Engineer: The target is the Protein HGH1 N-terminal domain-containing protein from Araneus ventricosus.

Target sequence: MLSFSELSATEEGLNQIVTFQKYVPFLVKYIEESEANENALTLAHKCLINISTSQEGASAILNSKEDLILHLLNKICDTDYKFLDYCCYILSNLATFNGILKQKDFTSDETLQDKLLKCFLSSEQETRDKYKFLALYFATISGYPDRRRYVYLLV

Starting binder: MSNETIMDFIEIVAYLTIAAQLGSEVAFNRAKEILEKDKDIPKEFVEIIERVIDGIEKGEPHSPETVRDIDMLLEEVANLGFKIRVN

Predicted starting complex, target first:
Amino acid sequence: MLSFSELSATEEGLNQIVTFQKYVPFLVKYIEESEANENALTLAHKCLINISTSQEGASAILNSKEDLILHLLNKICDTDYKFLDYCCYILSNLATFNGILKQKDFTSDETLQDKLLKCFLSSEQETRDKYKFLALYFATISGYPDRRRYVYLLV
Amino acid sequence: MSNETIMDFIEIVAYLTIAAQLGSEVAFNRAKEILEKDKDIPKEFVEIIERVIDGIEKGEPHSPETVRDIDMLLEEVANLGFKIRVN
Repeated sequence: MLSFSELSATEEGLNQIVTFQKYVPFLVKYIEESEANENALTLAHKCLINISTSQEGASAILNSKEDLILHLLNKICDTDYKFLDYCCYILSNLATFNGILKQKDFTSDETLQDKLLKCFLSSEQETRDKYKFLALYFATISGYPDRRRYVYLLV
Repeated sequence: MSNETIMDFIEIVAYLTIAAQLGSEVAFNRAKEILEKDKDIPKEFVEIIERVIDGIEKGEPHSPETVRDIDMLLEEVANLGFKIRVN
């Protein structure tokens, strides 16, 4: 896990990780279902943040699991989830590189989207700080030609 | 720009978009507070942000001028994105 984190922080290492088909699915499965120690989960999330910074990496993440976006949204809606901010970061990066968030299936759950907006606009600074990375998500989806309607529907 | 200032800029744009689309006074006030606190935001972006704030304050969040200015800010958010790697 540490070597993956260090490798993903460089452009050359990131390209190697993305081209090896089994590494990205392993990391995705690891954060979903693992009760591993906190340090290993921290490194796995950091790797996925770094992998999601490119079109090829974002595509590899999304291709590893059909319902990954829904999984991330469910984790983000749990305000006590300890890797909440990393999940927000991954989601936001995916939104910038992959048109898959333009698909109605991923953003059509108004209950989840309304929850994210309420957390982002929370009157409690502690809650707003947890959800700070959603700023990139909301700005990105507002820039999609069809997404002005989605932001409107979230109220 | 530092990562902190990039994040502040993205937050301002997100809040102003929410304010313009949804009429959220909370989002509007949050955008203004961040702009006041972060003095490192480049002047050219501050000028566009201030025009958007003025359009919303006048009750004209959907005027062609305000929509154009928001679209300019959104384009810059896309250019800046969170592509910074973490260790």

Analyst: All structures and outcomes here are computed predictions, untested by experiment.

Engineer: What do L22->F in the binder's first helix and R30->F in its second do?

Analyst: L22 rests against target V151, Y152 and V155, and R30 against the like-charged target R128. Predicted affinity is about unchanged, so the starting binder remains the template. F22 contacts target L117, and F30 meets target L121 and R128. Any relief of charge repulsion brings no net benefit in this pair.

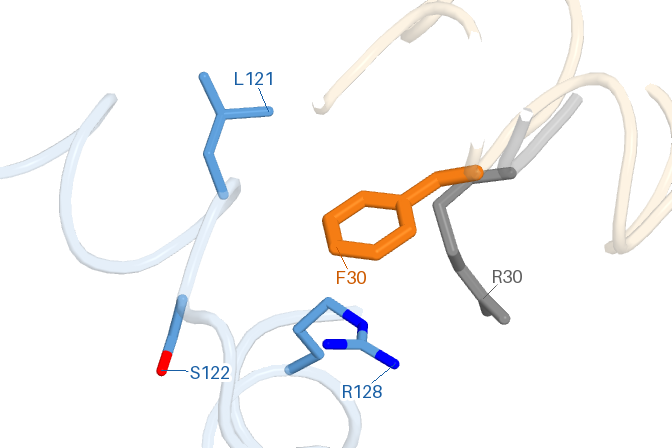
R30->F, with the old side chain gray, the new one orange, and target L121, S122 and R128 blue. Dashes in these pictures mark polar contacts in a single prediction; a bond that most other predictions lack is treated as absent in the text.

Engineer: And Y15->V in helix 1, with V86->S in the tail?

Analyst: Y15 touches target F120 and L121, while V86 touches target K46 and I49 and makes a backbone hydrogen bond to N50. This mutant is predicted to bind worse. V15 keeps only F120 and S86 has no stable partner, so lost packing at either site could be responsible.

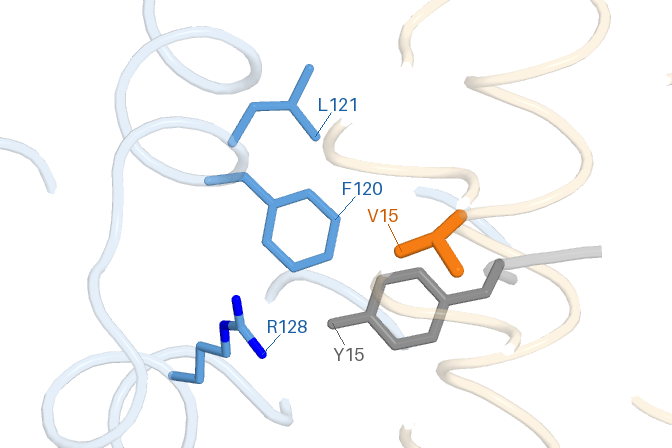
Y15->V beside target F120, L121 and R128.

Engineer: What about A14->R with R30->Y?

Analyst: A14, in helix 1, sits against target F120 and A135, and R30 against target R128. There is a large predicted loss. The binder can no longer be placed reliably. Arginine may be too bulky and charged for alanine's nonpolar site, though this pair does not isolate it.

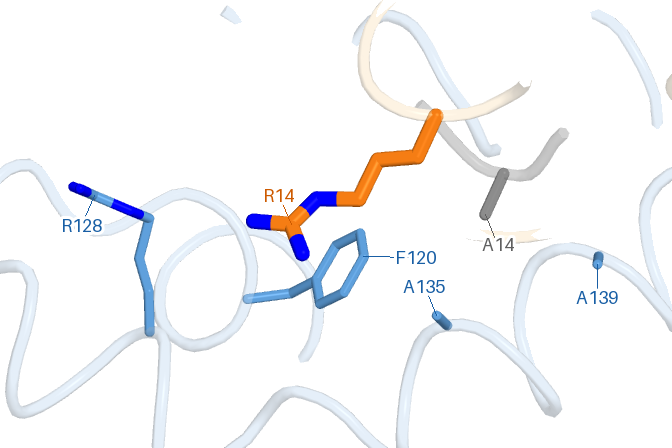
A14->R with target F120, R128, A135 and A139.

Engineer: How do K83->T and V86->L fare in the tail?

Analyst: K83 only grazes target T53, and V86 lies on target K46 and I49. Predicted affinity holds steady, and the template stays. T83 has no lasting contact. L86 keeps valine's contacts and adds target Y86 and Y89, suggesting room for a larger nonpolar group.

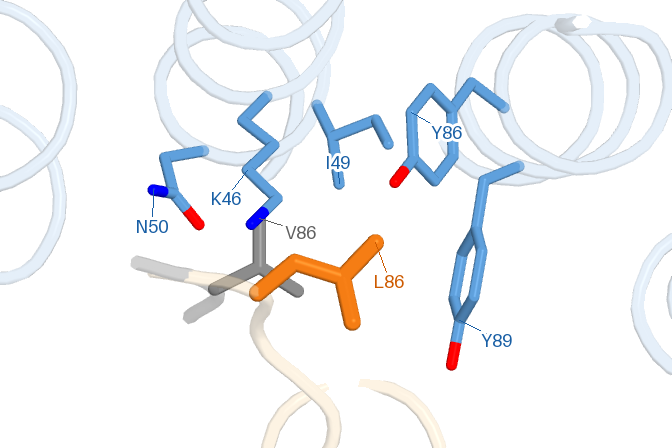
V86->L among target K46, I49, N50, Y86 and Y89.

Engineer: What happens with E11->Q and T17->V in helix 1?

Analyst: E11 contacts target K132 and A135, and T17 contacts target S142. Predicted affinity increases, and this mutant becomes the template. Q11 keeps A135, V17 just brushes S142, and binder L74 gains target S142 and G143. Shedding a charge and a hydroxyl may make this face easier to bury, but neither replacement can be credited alone.

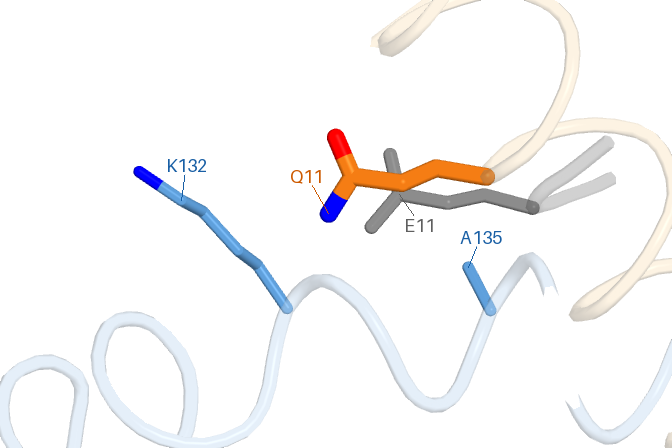
E11->Q near target K132 and A135.

Engineer: And Q21->L, further along that helix?

Analyst: Q21 leans on target V151. Predicted affinity is lower. L21 meets target L154 instead, while binder L22 loses that contact, so the two leucines may compete for one patch.

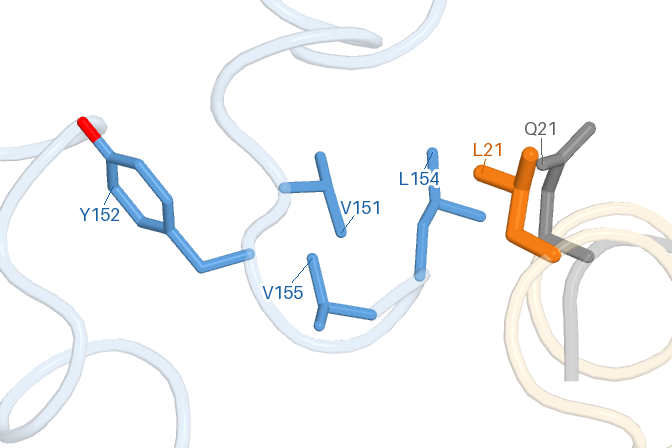
Q21->L with target V151, Y152, L154 and V155.

Engineer: What does I18->V do in the same helix?

Analyst: I18 nestles against target L117 and F120. The result is a predicted loss. V18 retains both and adds target L121, so the contacts do not explain it. The shorter side chain may fill the space less well.

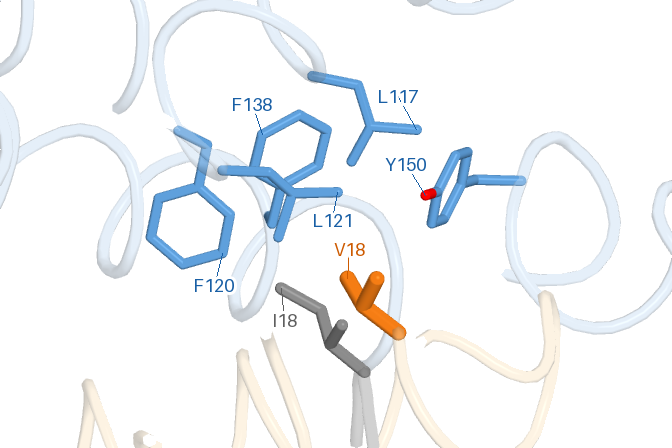
I18->V among target L117, F120, L121, F138 and Y150.

Engineer: How about L74->V in helix 4, with F82->E in the tail?

Analyst: L74 covers target A139, S142 and G143, and F82 touches target T53, N93 and T96. Predicted affinity decreases sharply. The binder shifts, V74 keeps only S142, and E82 finds no steady partner. Both replacements remove nonpolar surface, which probably loosens the fit.

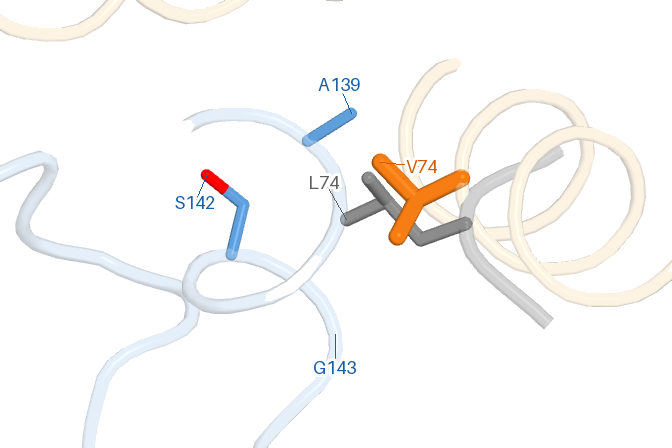
L74->V beside target A139, S142 and G143.

Engineer: What follows from A14->P?

Analyst: A14 faces target F120 and A135. The mutant is predicted to bind far worse. P14 keeps both and adds target A139, but proline lacks the backbone hydrogen that a helix uses for bonding, so it likely strains helix 1.

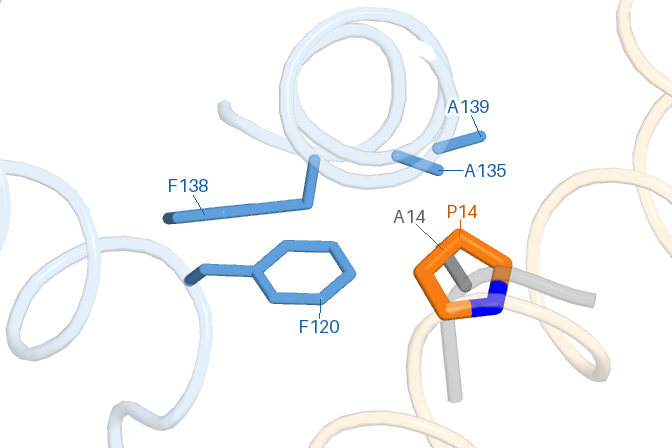
A14->P with target F120, A135, F138 and A139.

Engineer: And V26->D in helix 2, with R85->M in the tail?

Analyst: V26 has no regular target partner, while R85 hydrogen-bonds to target T53. Predicted affinity decreases. D26 stays out of contact, and M85 lies against target T53, Y89 and N93, with a backbone hydrogen bond to Y89. The cost may come from losing arginine's bond or from aspartate's poor fit in helices.

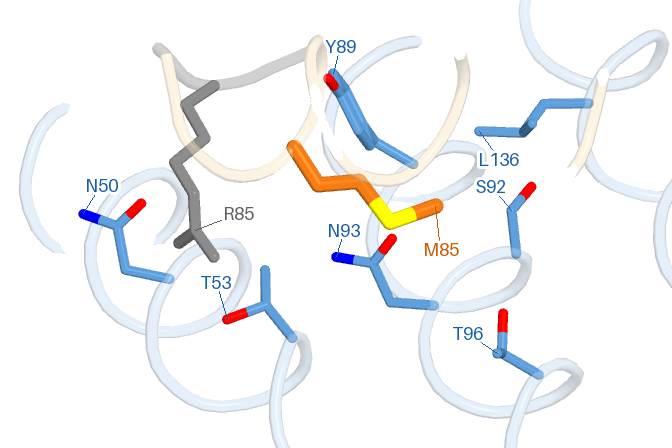
R85->M near target T53, Y89 and N93.

Engineer: What about the loop replacements S24->T and G81->Y?

Analyst: S24 skims target L121, and G81 skims target Y89, N93 and L136. The predicted loss is large. T24 changes little, while Y81 hydrogen-bonds to target S92 and N93 and touches T96 and L136. Binder Q21, R30 and V77 each lose a contact, so fitting tyrosine in place of flexible glycine may disturb the wider interface.

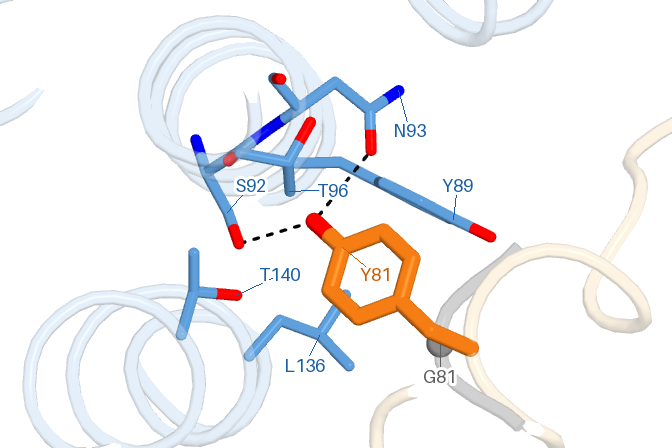
G81->Y among target Y89, S92, N93, T96 and L136.

Engineer: How does M7->F fare in helix 1?

Analyst: M7 touches target F133. This is a predicted gain, and the mutant becomes the template. F7 spans target K132, F133 and A135, and its broad, rigid ring probably covers that patch better than methionine.

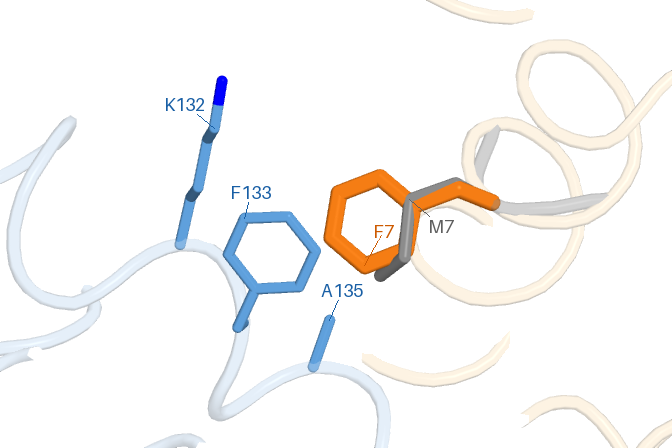
M7->F by target K132, F133 and A135, with the old binder laid onto the new pose.

Engineer: And F7->L with F82->L?

Analyst: F7 has those three partners, and F82 now rests on target L136. The mutant is predicted to bind worse. L7 loses A135 and L82 makes no consistent contact, suggesting that leucine is too small at one or both sites.

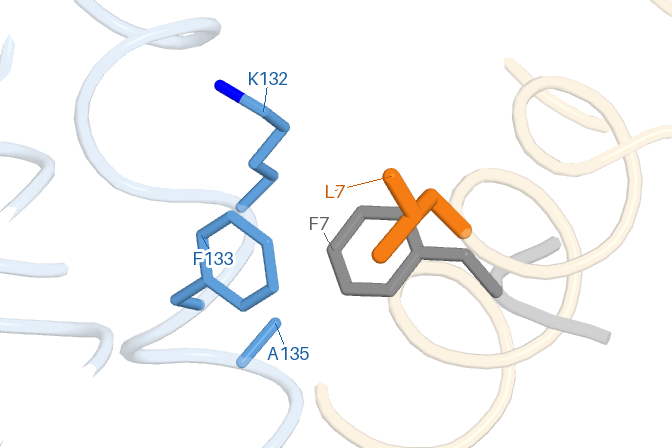
F7->L beside target K132, F133 and A135.

Engineer: What do L22->E and K83->T do together?

Analyst: L22 now touches target L117, while K83 lies along target T53, T96 and F97 and hydrogen-bonds to T96. Predicted affinity is much the same, so the template stays. E22 still reaches L117, and T83 meets target T53 and N93. Both positions seem tolerant.

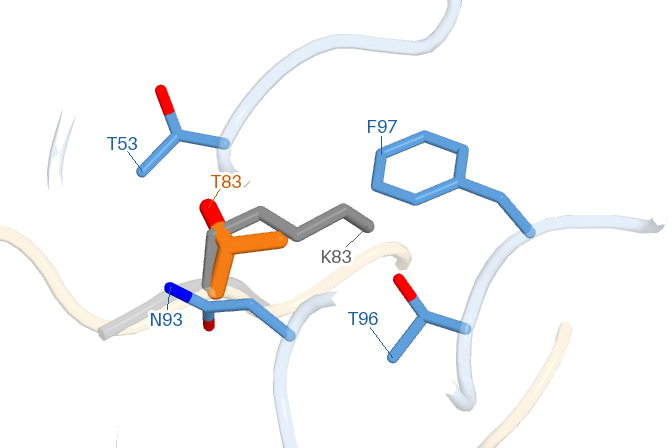
K83->T with target T53, N93, T96 and F97.

Engineer: How about Y15->L with the tail replacement I84->V?

Analyst: Y15 spans target F120 and L121. I84 sits on target Y89, F133 and L136, with a backbone hydrogen bond to N93. Predicted affinity is lower. L15 loses L121, as valine did, and V84 trades L136 for target I49. Reduced reach at either site may be the cause.

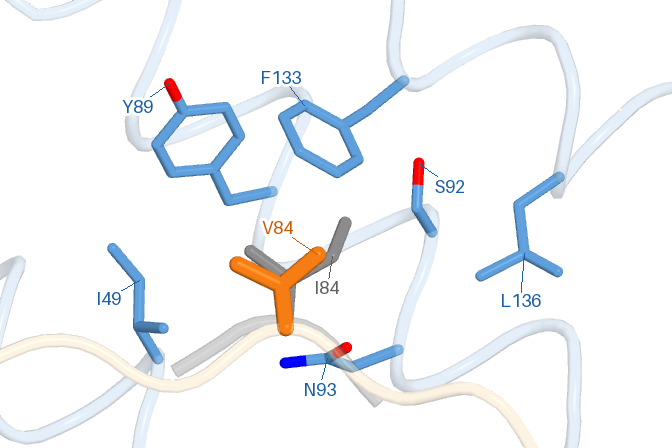
I84->V among target I49, Y89, N93, F133 and L136.

Engineer: What happens with E25->K in helix 2?

Analyst: E25 makes no stable contact with the target. Predicted affinity is far lower. K25 makes none either, so the contacts offer no explanation.

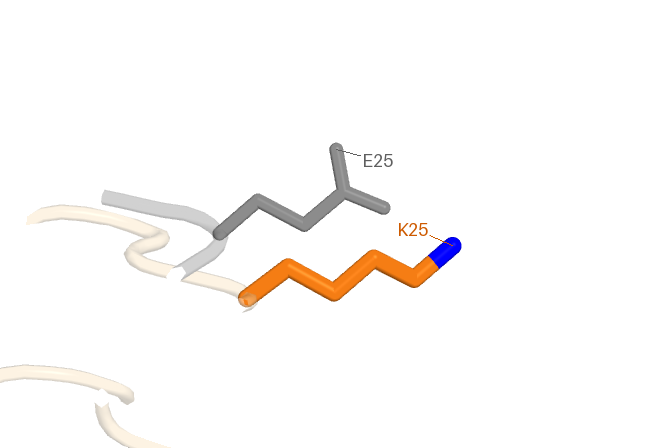
E25->K, with no target residue close enough to draw.

Engineer: And E25->K together with L80->S in helix 4?

Analyst: Neither E25 nor L80 steadily touches the target. This mutant is predicted to bind better and becomes the template. K25 and S80 also lack steady partners. Since E25->K alone is a large predicted loss, L80->S makes the difference in this background, perhaps by altering how the tail leaves helix 4, though the contacts do not show why.

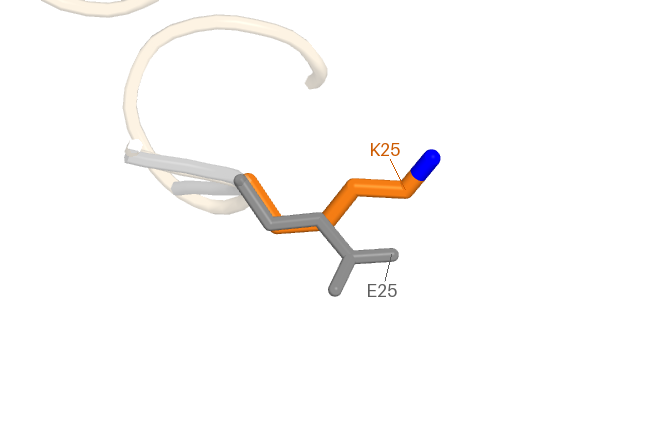
E25->K in the paired mutant, with no target residue near enough to show.

Engineer: Which design is best overall?

Analyst: That mutant, which carries M7->F, E11->Q, T17->V, E25->K and L80->S. It is predicted to bind far better than the starting binder, with a confidently modelled interface.

Final binder: MSNETIFDFIQIVAYLVIAAQLGSKVAFNRAKEILEKDKDIPKEFVEIIERVIDGIEKGEPHSPETVRDIDMLLEEVANSGFKIRVN

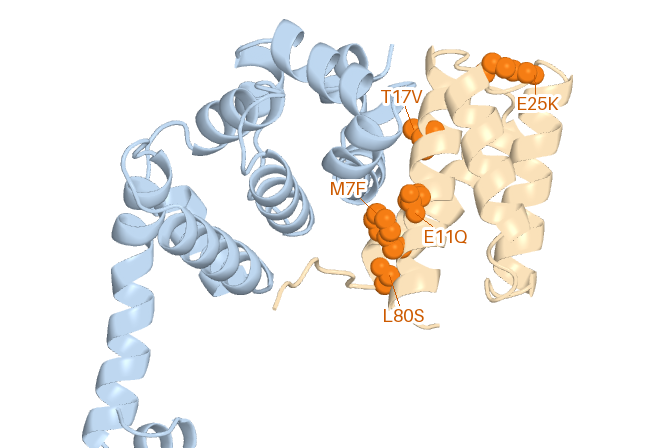
The final complex, with the target pale blue, the binder pale orange and side chains that differ from the start as orange spheres.

Engineer: What does this target want from a binder?

Analyst: The predictions favor a largely nonpolar face on helix 1: phenylalanine at 7 against target K132, F133 and A135, small alanine at 14, and isoleucine at 18 against target L117 and F120. Glutamine is preferred to leucine at 21.

Paired replacements give less certain support to binder Q11 with V17, tyrosine at 15 over target F120 and L121, and leucine at 74 over target A139, S142 and G143. The tail appears to need nonpolar bulk at 82, 84 and 86, alongside its backbone hydrogen bonds to target N93, N50 and K46. Binder positions 22 and 83 allow more variety.

The predictions argue against proline, and probably arginine, at 14, against shrinking the nonpolar anchors, against Y81 paired with T24, and against K25 without S80. Extra contacts alone do not ensure higher predicted affinity.